# Editing a minibinder against a DUF2203 protein

The target is a DUF2203 domain-containing protein from Planctomycetota.

Target sequence: MVHAIDNGNDASIEPVKLFTPSAATRMLPLIRRIVVDITRLNESIEAQRDQLAGVDSIDSISDDVHYRDELTDMRASLADDELTLARCVAELTSLGVSIHHPIDGSVDFPAIMNRRPVHLCWSPGEESVSHWHEMQSESKSEPRARQKIDPTKFGVESLN

Starting minibinder: MKTYAERYEEGYQKFKAVVEKYYKNGSSSGSGGFSSPLTKEEFEEIAKALQEFDDETLRIQEEIEKANQ

The predicted pose of the binder on its target:
Amino acid sequence: MVHAIDNGNDASIEPVKLFTPSAATRMLPLIRRIVVDITRLNESIEAQRDQLAGVDSIDSISDDVHYRDELTDMRASLADDELTLARCVAELTSLGVSIHHPIDGSVDFPAIMNRRPVHLCWSPGEESVSHWHEMQSESKSEPRARQKIDPTKFGVESLN
Amino acid sequence: MKTYAERYEEGYQKFKAVVEKYYKNGSSSGSGGFSSPLTKEEFEEIAKALQEFDDETLRIQEEIEKANQ
Repeated sequence: MVHAIDNGNDASIEPVKLFTPSAATRMLPLIRRIVVDITRLNESIEAQRDQLAGVDSIDSISDDVHYRDELTDMRASLADDELTLARCVAELTSLGVSIHHPIDGSVDFPAIMNRRPVHLCWSPGEESVSHWHEMQSESKSEPRARQKIDPTKFGVESLN
Repeated sequence: MKTYAERYEEGYQKFKAVVEKYYKNGSSSGSGGFSSPLTKEEFEEIAKALQEFDDETLRIQEEIEKANQ
């Protein structure tokens, strides 16, 4: 019972939106743009964190008031970017789509294959949603293995 | 009368155009400084356009199935 099982979304009992490979592929013009924003923001955030870590390691050597004001501005800018990234991820979530962690631009779509729940997945550079993997627990203790979609296992998948 | 393939392509291009309208930096998306996400209003318009494309795709599929009976 896919809709009654709260495996991948424990915040509510709401039904999980389910995708076919073709429905997920139709979303890609939007998904690609959101994913580009997510990956660029993530790279910028990582760079800002690295910069701050280096500056913090020498912070006690330079007690200049202007230097400390610059650090405050950098931390505020980083926090703003982190909030912006969270909004971009929320856009995906509102579409029923989840971003992979660690962030590499790949996304998951909940689906049914042969009457059991799976995730369809897409990675940047792919023209269509052409892979799937097993559902995993939230713990991340079990690795995911991507497999090529076999259209015969998804039933009415040609256009829908 | 348009073919099913033409209707699908037209719907796809229409949806894609709405996406690109709001992802054009320097015209309507708040793109000052860093890459900005869509505003709530922009995202909702794109989501509506996606729903319209999905609806047309479903209608095409139903018509194909009926024609093949």

Every structure and outcome here is a computer prediction, with no lab measurement behind it.

## Trial 1: F15M

Per the model, F15M probably impairs recognition of the target severely. The binder's Phe15, in its first helix, rests against the target's Pro29, and with methionine there the binder cannot be placed with confidence. Aromatic rings stack well against proline, and a flexible chain is likely a poor substitute. The starting design remains the current lead.

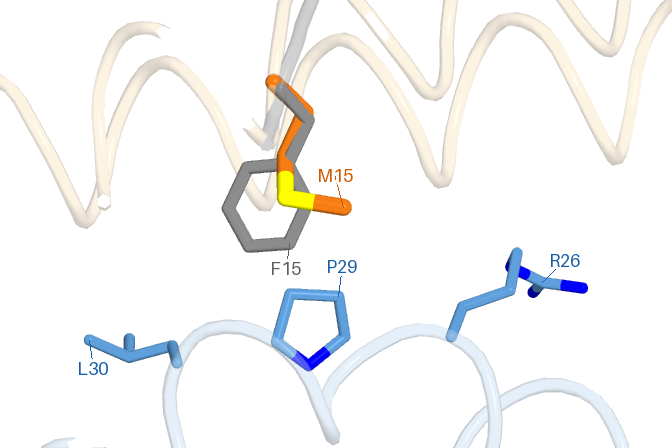
F15M overlaid on the earlier pose, with the old side chain gray, the new one orange and the target's Arg26, Pro29 and Leu30 blue. Each close-up shows one of several predicted models, with close polar atoms joined by dashes; a bond that most other predictions lack is treated as absent in the text.

## Trial 2: K16D

K16D is evaluated for its effect on binding, and the predicted call is strongly favorable. Lys16, in the binder's first helix, has no consistent partner, whereas Asp16 meets the target's Pro29. The binder's Phe15 now reaches the target's Leu30, its Tyr23 reaches Ile34, and its Glu20 forms a salt bridge with Arg33. Farther off, the binder's Tyr8 and Ile60 let go of the target's Leu159.

This face of the target is rich in arginine, so trading a positive charge for a negative one may help the helix settle. K16D joins the current lead.

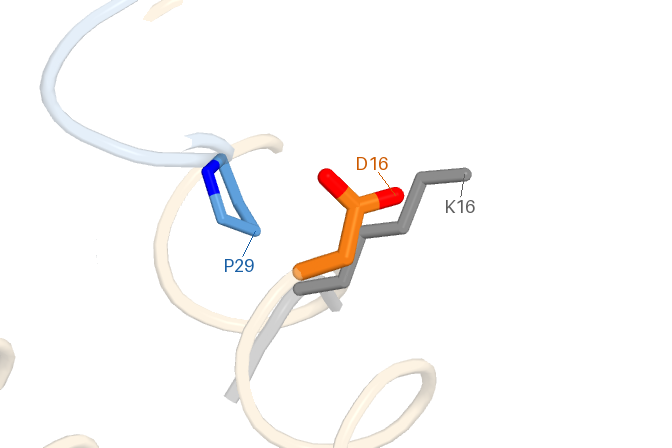
K16D beside the target's Pro29.

## Trial 3: F43M

Computed for F43M: much weaker binding to the target. Phe43, in the binder's second helix, lies against the target's Glu91 and Leu95, and methionine keeps only Leu95. Other losses include the contact between the binder's Phe15 and the target's Leu30, and a backbone hydrogen bond between the binder's Ser35 and the target's Asp37. The broad ring seems to brace more than its immediate surroundings, and it stays.

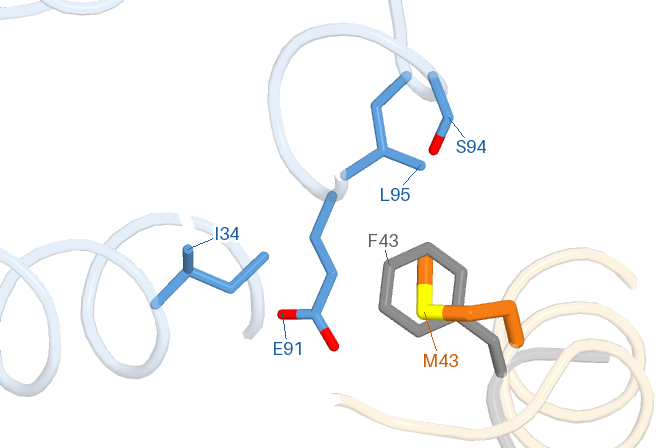
F43M with the target's Ile34, Glu91, Ser94 and Leu95.

## Trial 4: G33P

The G33P variant, set against the current lead, is predicted to be a far weaker binder. Gly33, in the loop between the binder's helices, only grazes the target's Arg40, yet the proline version yields no reliable binding arrangement. Glycine allows backbone angles that proline forbids, so the loop may need that freedom. The swap is dropped.

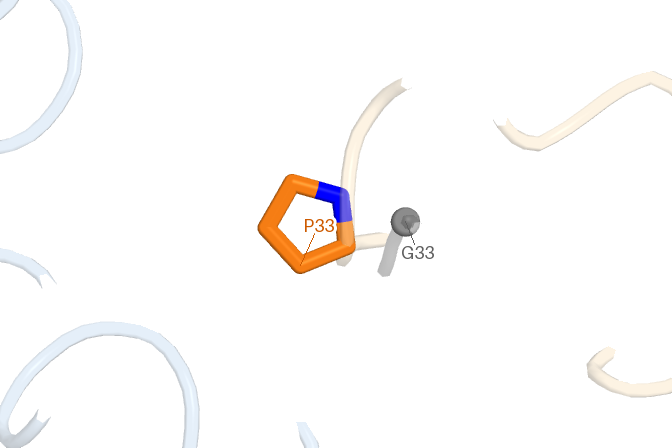
Close-up of G33P, with no target residue near enough to draw.

## Trial 5: Y23F

Y23F has essentially no effect on predicted binding. Tyr23, in the binder's first helix, touches the target's Leu30, Arg33 and Ile34, with a hydrogen bond to Glu91 and a backbone hydrogen bond involving Arg33. Phenylalanine keeps the packing but loses those bonds.

Elsewhere, the binder's Asp16 gains a salt bridge with the target's Arg32 and its Leu38 settles against Glu91, while its Phe15 leaves Leu30. Either the hydroxyl matters little or the changes cancel. The current lead keeps tyrosine.

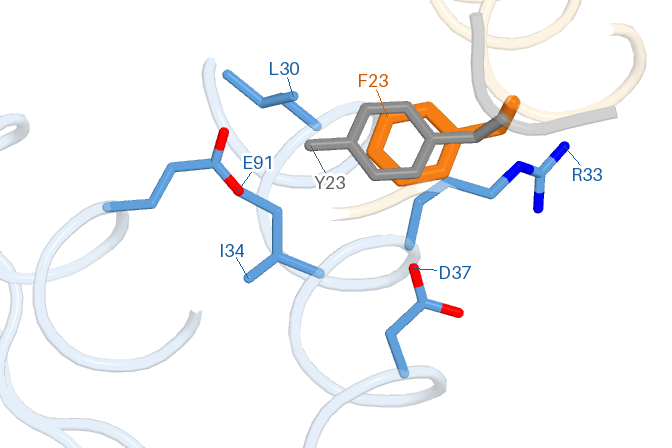
Y23F among the target's Leu30, Arg33, Ile34, Asp37 and Glu91.

## Trial 6: S27R

Modelled binding with S27R worsens sharply. Neither serine nor arginine at this binder loop position holds a lasting contact with the target. Even so, the binder moves, and among the losses are the backbone hydrogen bonds from its Ser35 to the target's Asp37 and from its Leu38 to Glu91. Extra positive charge or an altered loop shape could be responsible, but the contacts do not say which. Ser27 stays.

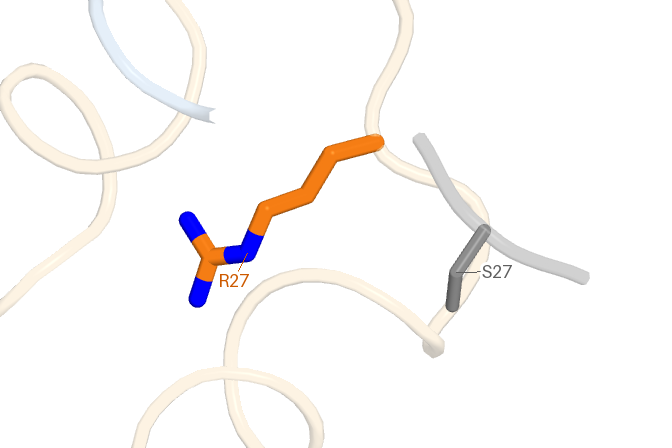
S27R with the old binder overlaid on the new pose and no target residue within drawing range.

## Trial 7: F53M

Per the model, F53M probably enhances recognition of the target. Both side chains, in the binder's second helix, lean on the target's Arg26, but the binder sits differently with methionine. Its Tyr8 gains a backbone hydrogen bond with Arg26, its Tyr12 also meets that arginine, and its Pro37 reaches the target's Asp37. In exchange, the binder's Asp16 leaves the target's Pro29, and its Tyr23 leaves Leu30 and Ile34.

A slimmer, more flexible side chain may make room for the first helix to close around Arg26. F53M joins K16D in the current lead.

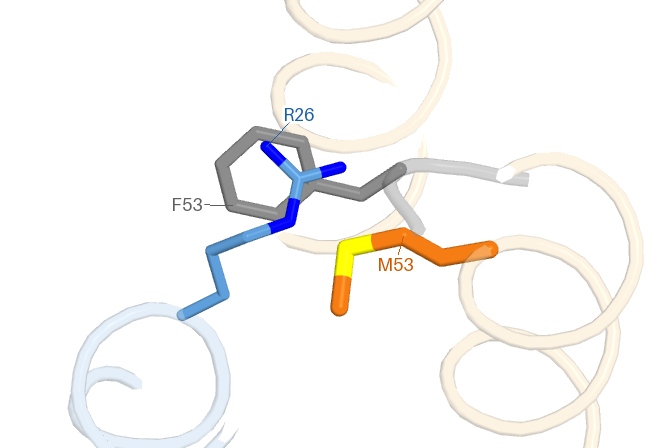
F53M against the target's Arg26.

## Trial 8: T57S

For its effect on binding, T57S receives a strongly unfavorable prediction. Thr57, in the binder's second helix, just brushes the target's Arg26. Serine forms a hydrogen bond with that arginine, but the binder's Tyr8 loses its backbone bond to it. The new bond may draw Arg26 out of a better position, or threonine's methyl group may support local packing. Thr57 is retained.

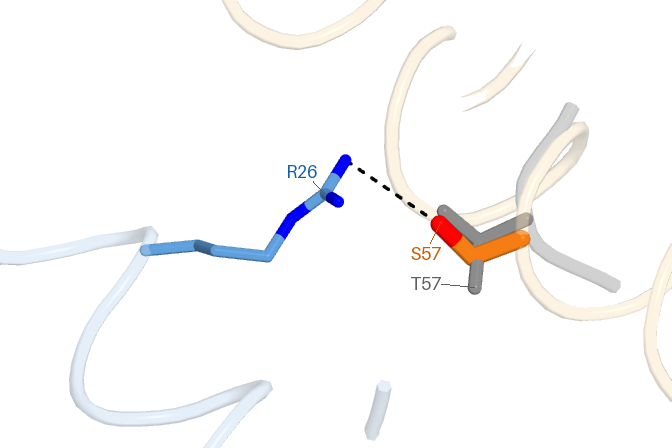
T57S next to the target's Arg26.

## Trial 9: S35G

Computed for S35G: weaker binding to the target. The binder's loop residue Ser35 lightly touches the target's Asp37 and Arg40, while glycine keeps only the faint Arg40 contact. So small a change explains little, though glycine may also loosen a stretch that benefits from some order. The swap is not kept.

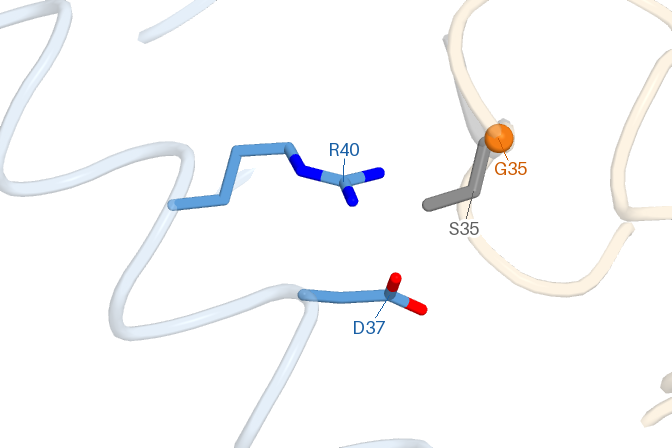
S35G near the target's Asp37 and Arg40.

## Trial 10: A47L

Compared with the current lead, the A47L variant is expected to bind much more weakly. Ala47, in the binder's second helix, has no regular target partner, and leucine only skims the target's Leu95. In the binder's loop, Phe34 gains the target's Arg40, and Pro37 trades the target's Asp37 for Arg87.

Meanwhile, the binder's Tyr8 loses its backbone bond with the target's Arg26, and its Val19 comes off Pro29. The extra bulk plausibly disturbs how the helices sit while adding little contact of its own. Alanine stays.

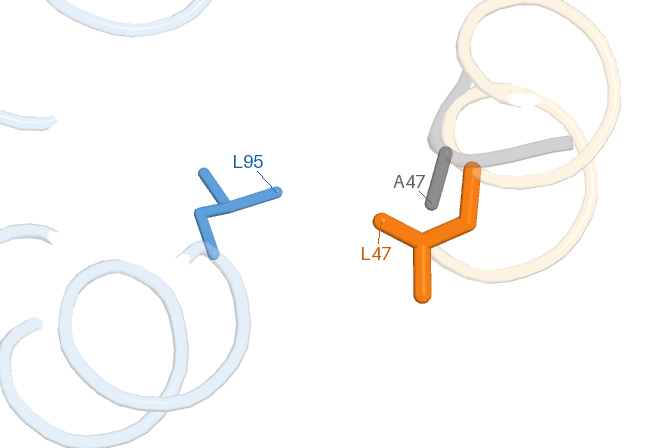
A47L beside the target's Leu95.

## Trial 11: K66R

K66R makes no appreciable difference to predicted binding. The position lies near the end of the binder's second helix, where neither side chain engages the target consistently. Keeping the same charge away from the interface would be expected to change little, and the current lead retains lysine.

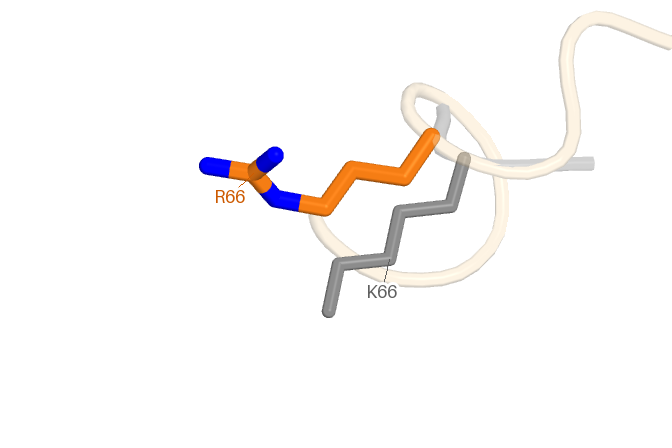
Close-up of K66R, with no target residue close enough to appear.

## Trial 12: F15M

Predicted binding with F15M, now made on the K16D + F53M design, worsens greatly. The binder's Phe15 spans the target's Met27, Pro29 and Leu30 in this design, and methionine again leaves the complex without a dependable arrangement. Getting the same result in both backgrounds suggests that hydrophobicity alone cannot replace the ring. Phe15 stays.

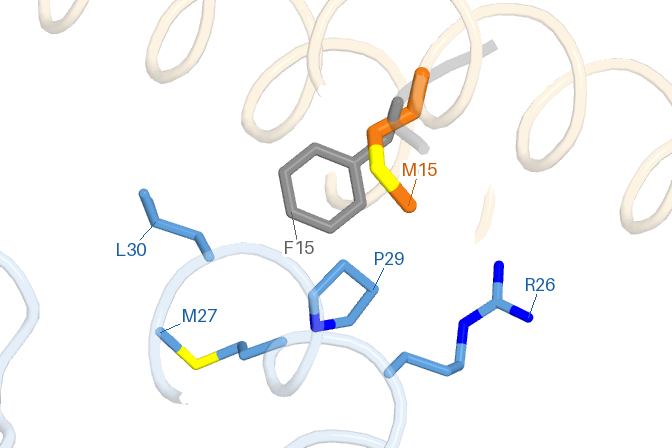
F15M overlaid on the earlier pose, with the target's Arg26, Met27, Pro29 and Leu30.

## Trial 13: G33P

Per the model, G33P probably does heavy damage to recognition of the target in this background. Neither glycine nor proline at this binder loop position keeps a stable target contact, but the binder's Phe43 loses touch with the target's Ile34. That modest loss hardly explains the drop, although both proline trials fit a loop that needs to bend here. Glycine is kept.

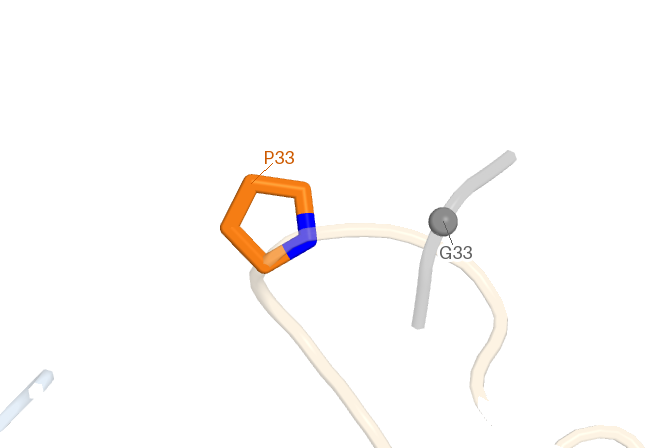
G33P with the old binder overlaid on the new pose and no target residue near enough to show.

## Trial 14: F43Y

F43Y is assessed for its effect on binding, and the computed call is strongly unfavorable. The binder's Phe43 nestles among the target's Ile34, Glu91 and Leu95, and with tyrosine no trustworthy placement emerges. The added hydroxyl may crowd the site or be buried without a partner. Together with F43M, this suggests a need for both a ring and a nonpolar tip, and Phe43 remains.

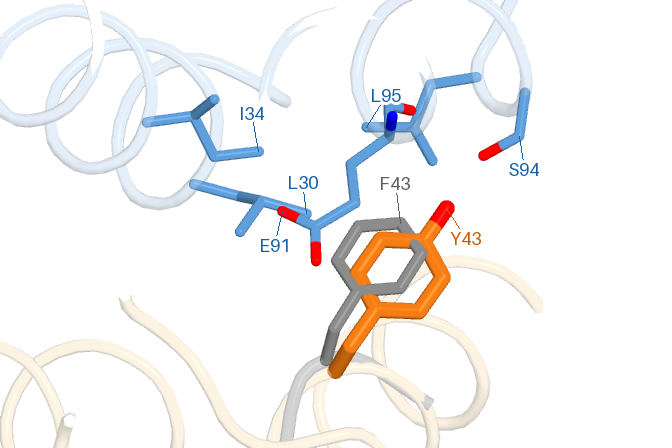
F43Y overlaid on the earlier pose, with the target's Leu30, Ile34, Glu91, Ser94 and Leu95.

## Trial 15: L50Y

Computed for L50Y: far weaker binding to the target. Leu50, in the binder's second helix, rests on the target's Met27. Tyrosine keeps that contact and adds a hydrogen bond to the backbone of the target's Ala23, but the binder is displaced.

Its Phe34 and Pro37 pick up the target's Arg40 and Arg87, respectively, while its Val19 loses Pro29, its Pro37 loses Asp37 and its Phe43 loses Ile34. The larger ring seems to pry apart more than its hydrogen bond repays. Leucine stays.

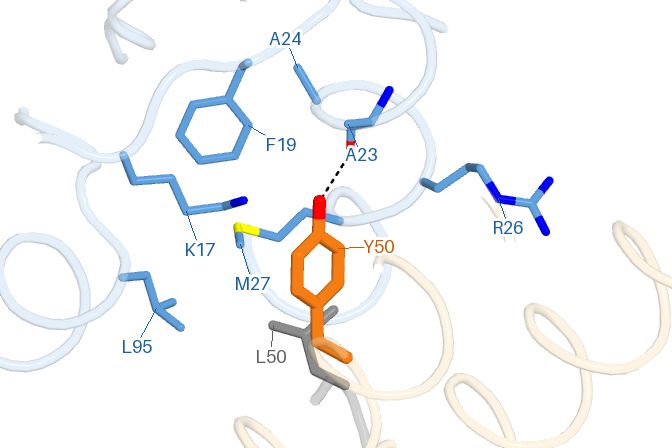
L50Y with nearby target residues, including Lys17, Ala23, Arg26, Met27 and Leu95.

## Trial 16: F15A

The F15A variant, set against the current lead, is modelled as a much weaker binder. Alanine removes the binder ring that covers the target's Met27, Pro29 and Leu30, and the complex can no longer be confidently predicted. As with methionine, the likely problem is the loss of a broad, rigid surface. The swap is dropped.

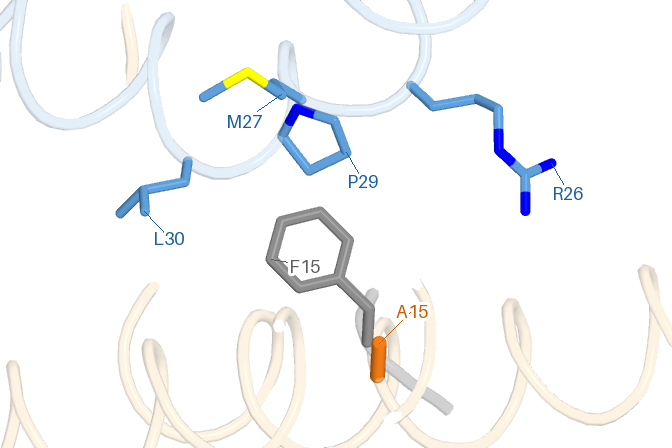
F15A overlaid on the earlier pose, with the target's Arg26, Met27, Pro29 and Leu30.

## The resulting design

The best design overall is K16D + F53M. It is predicted to bind far better than the start, with a confidently modelled interface.

Final sequence: MKTYAERYEEGYQKFDAVVEKYYKNGSSSGSGGFSSPLTKEEFEEIAKALQEMDDETLRIQEEIEKANQ

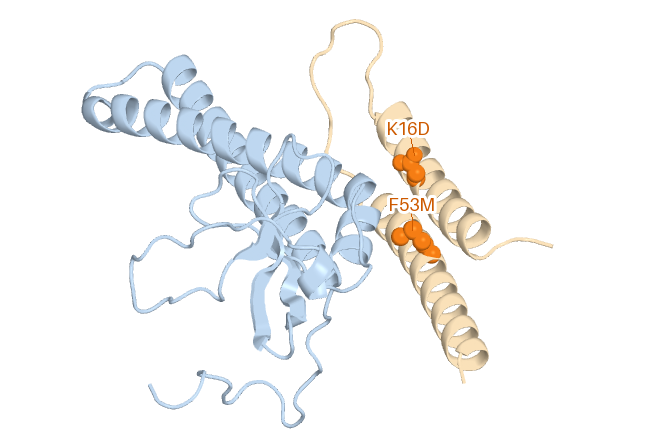
The whole final complex, with the target pale blue, the binder pale orange and the side chains that differ from the start as orange spheres.

## What this target wants

The predictions favor a binder that covers the target's nonpolar Met27, Pro29, Leu30, Ile34 and Leu95 with closely fitted side chains. On the binder, that means phenylalanine at 15 and 43 and leucine at 50, supported by Val19 and Ile46, which are not varied here. Position 23, against the target's Arg33, accepts tyrosine or phenylalanine.

Around the target's Arg26, the predictions favor methionine at binder position 53 and threonine at 57, with Tyr8 and Tyr12 closing in from the first helix. They prefer aspartate to lysine at binder position 16, and the binder's Asp54 pairs with the target's Lys17.

In the binder's loop, Pro37 meets the target's Asp37, Thr84 and Cys88, and Leu38 forms a backbone hydrogen bond with Arg87. The predictions favor keeping that loop's Ser27, Gly33 and Ser35, even though they make little direct contact.

They argue against replacing the binder's Phe15 or Phe43, adding bulk at 47 or 50, or putting arginine at 27 or proline at 33. They also warn against chasing a hydrogen bond at the expense of the surrounding fit, since T57S and L50Y each gain one and are predicted to bind much more weakly.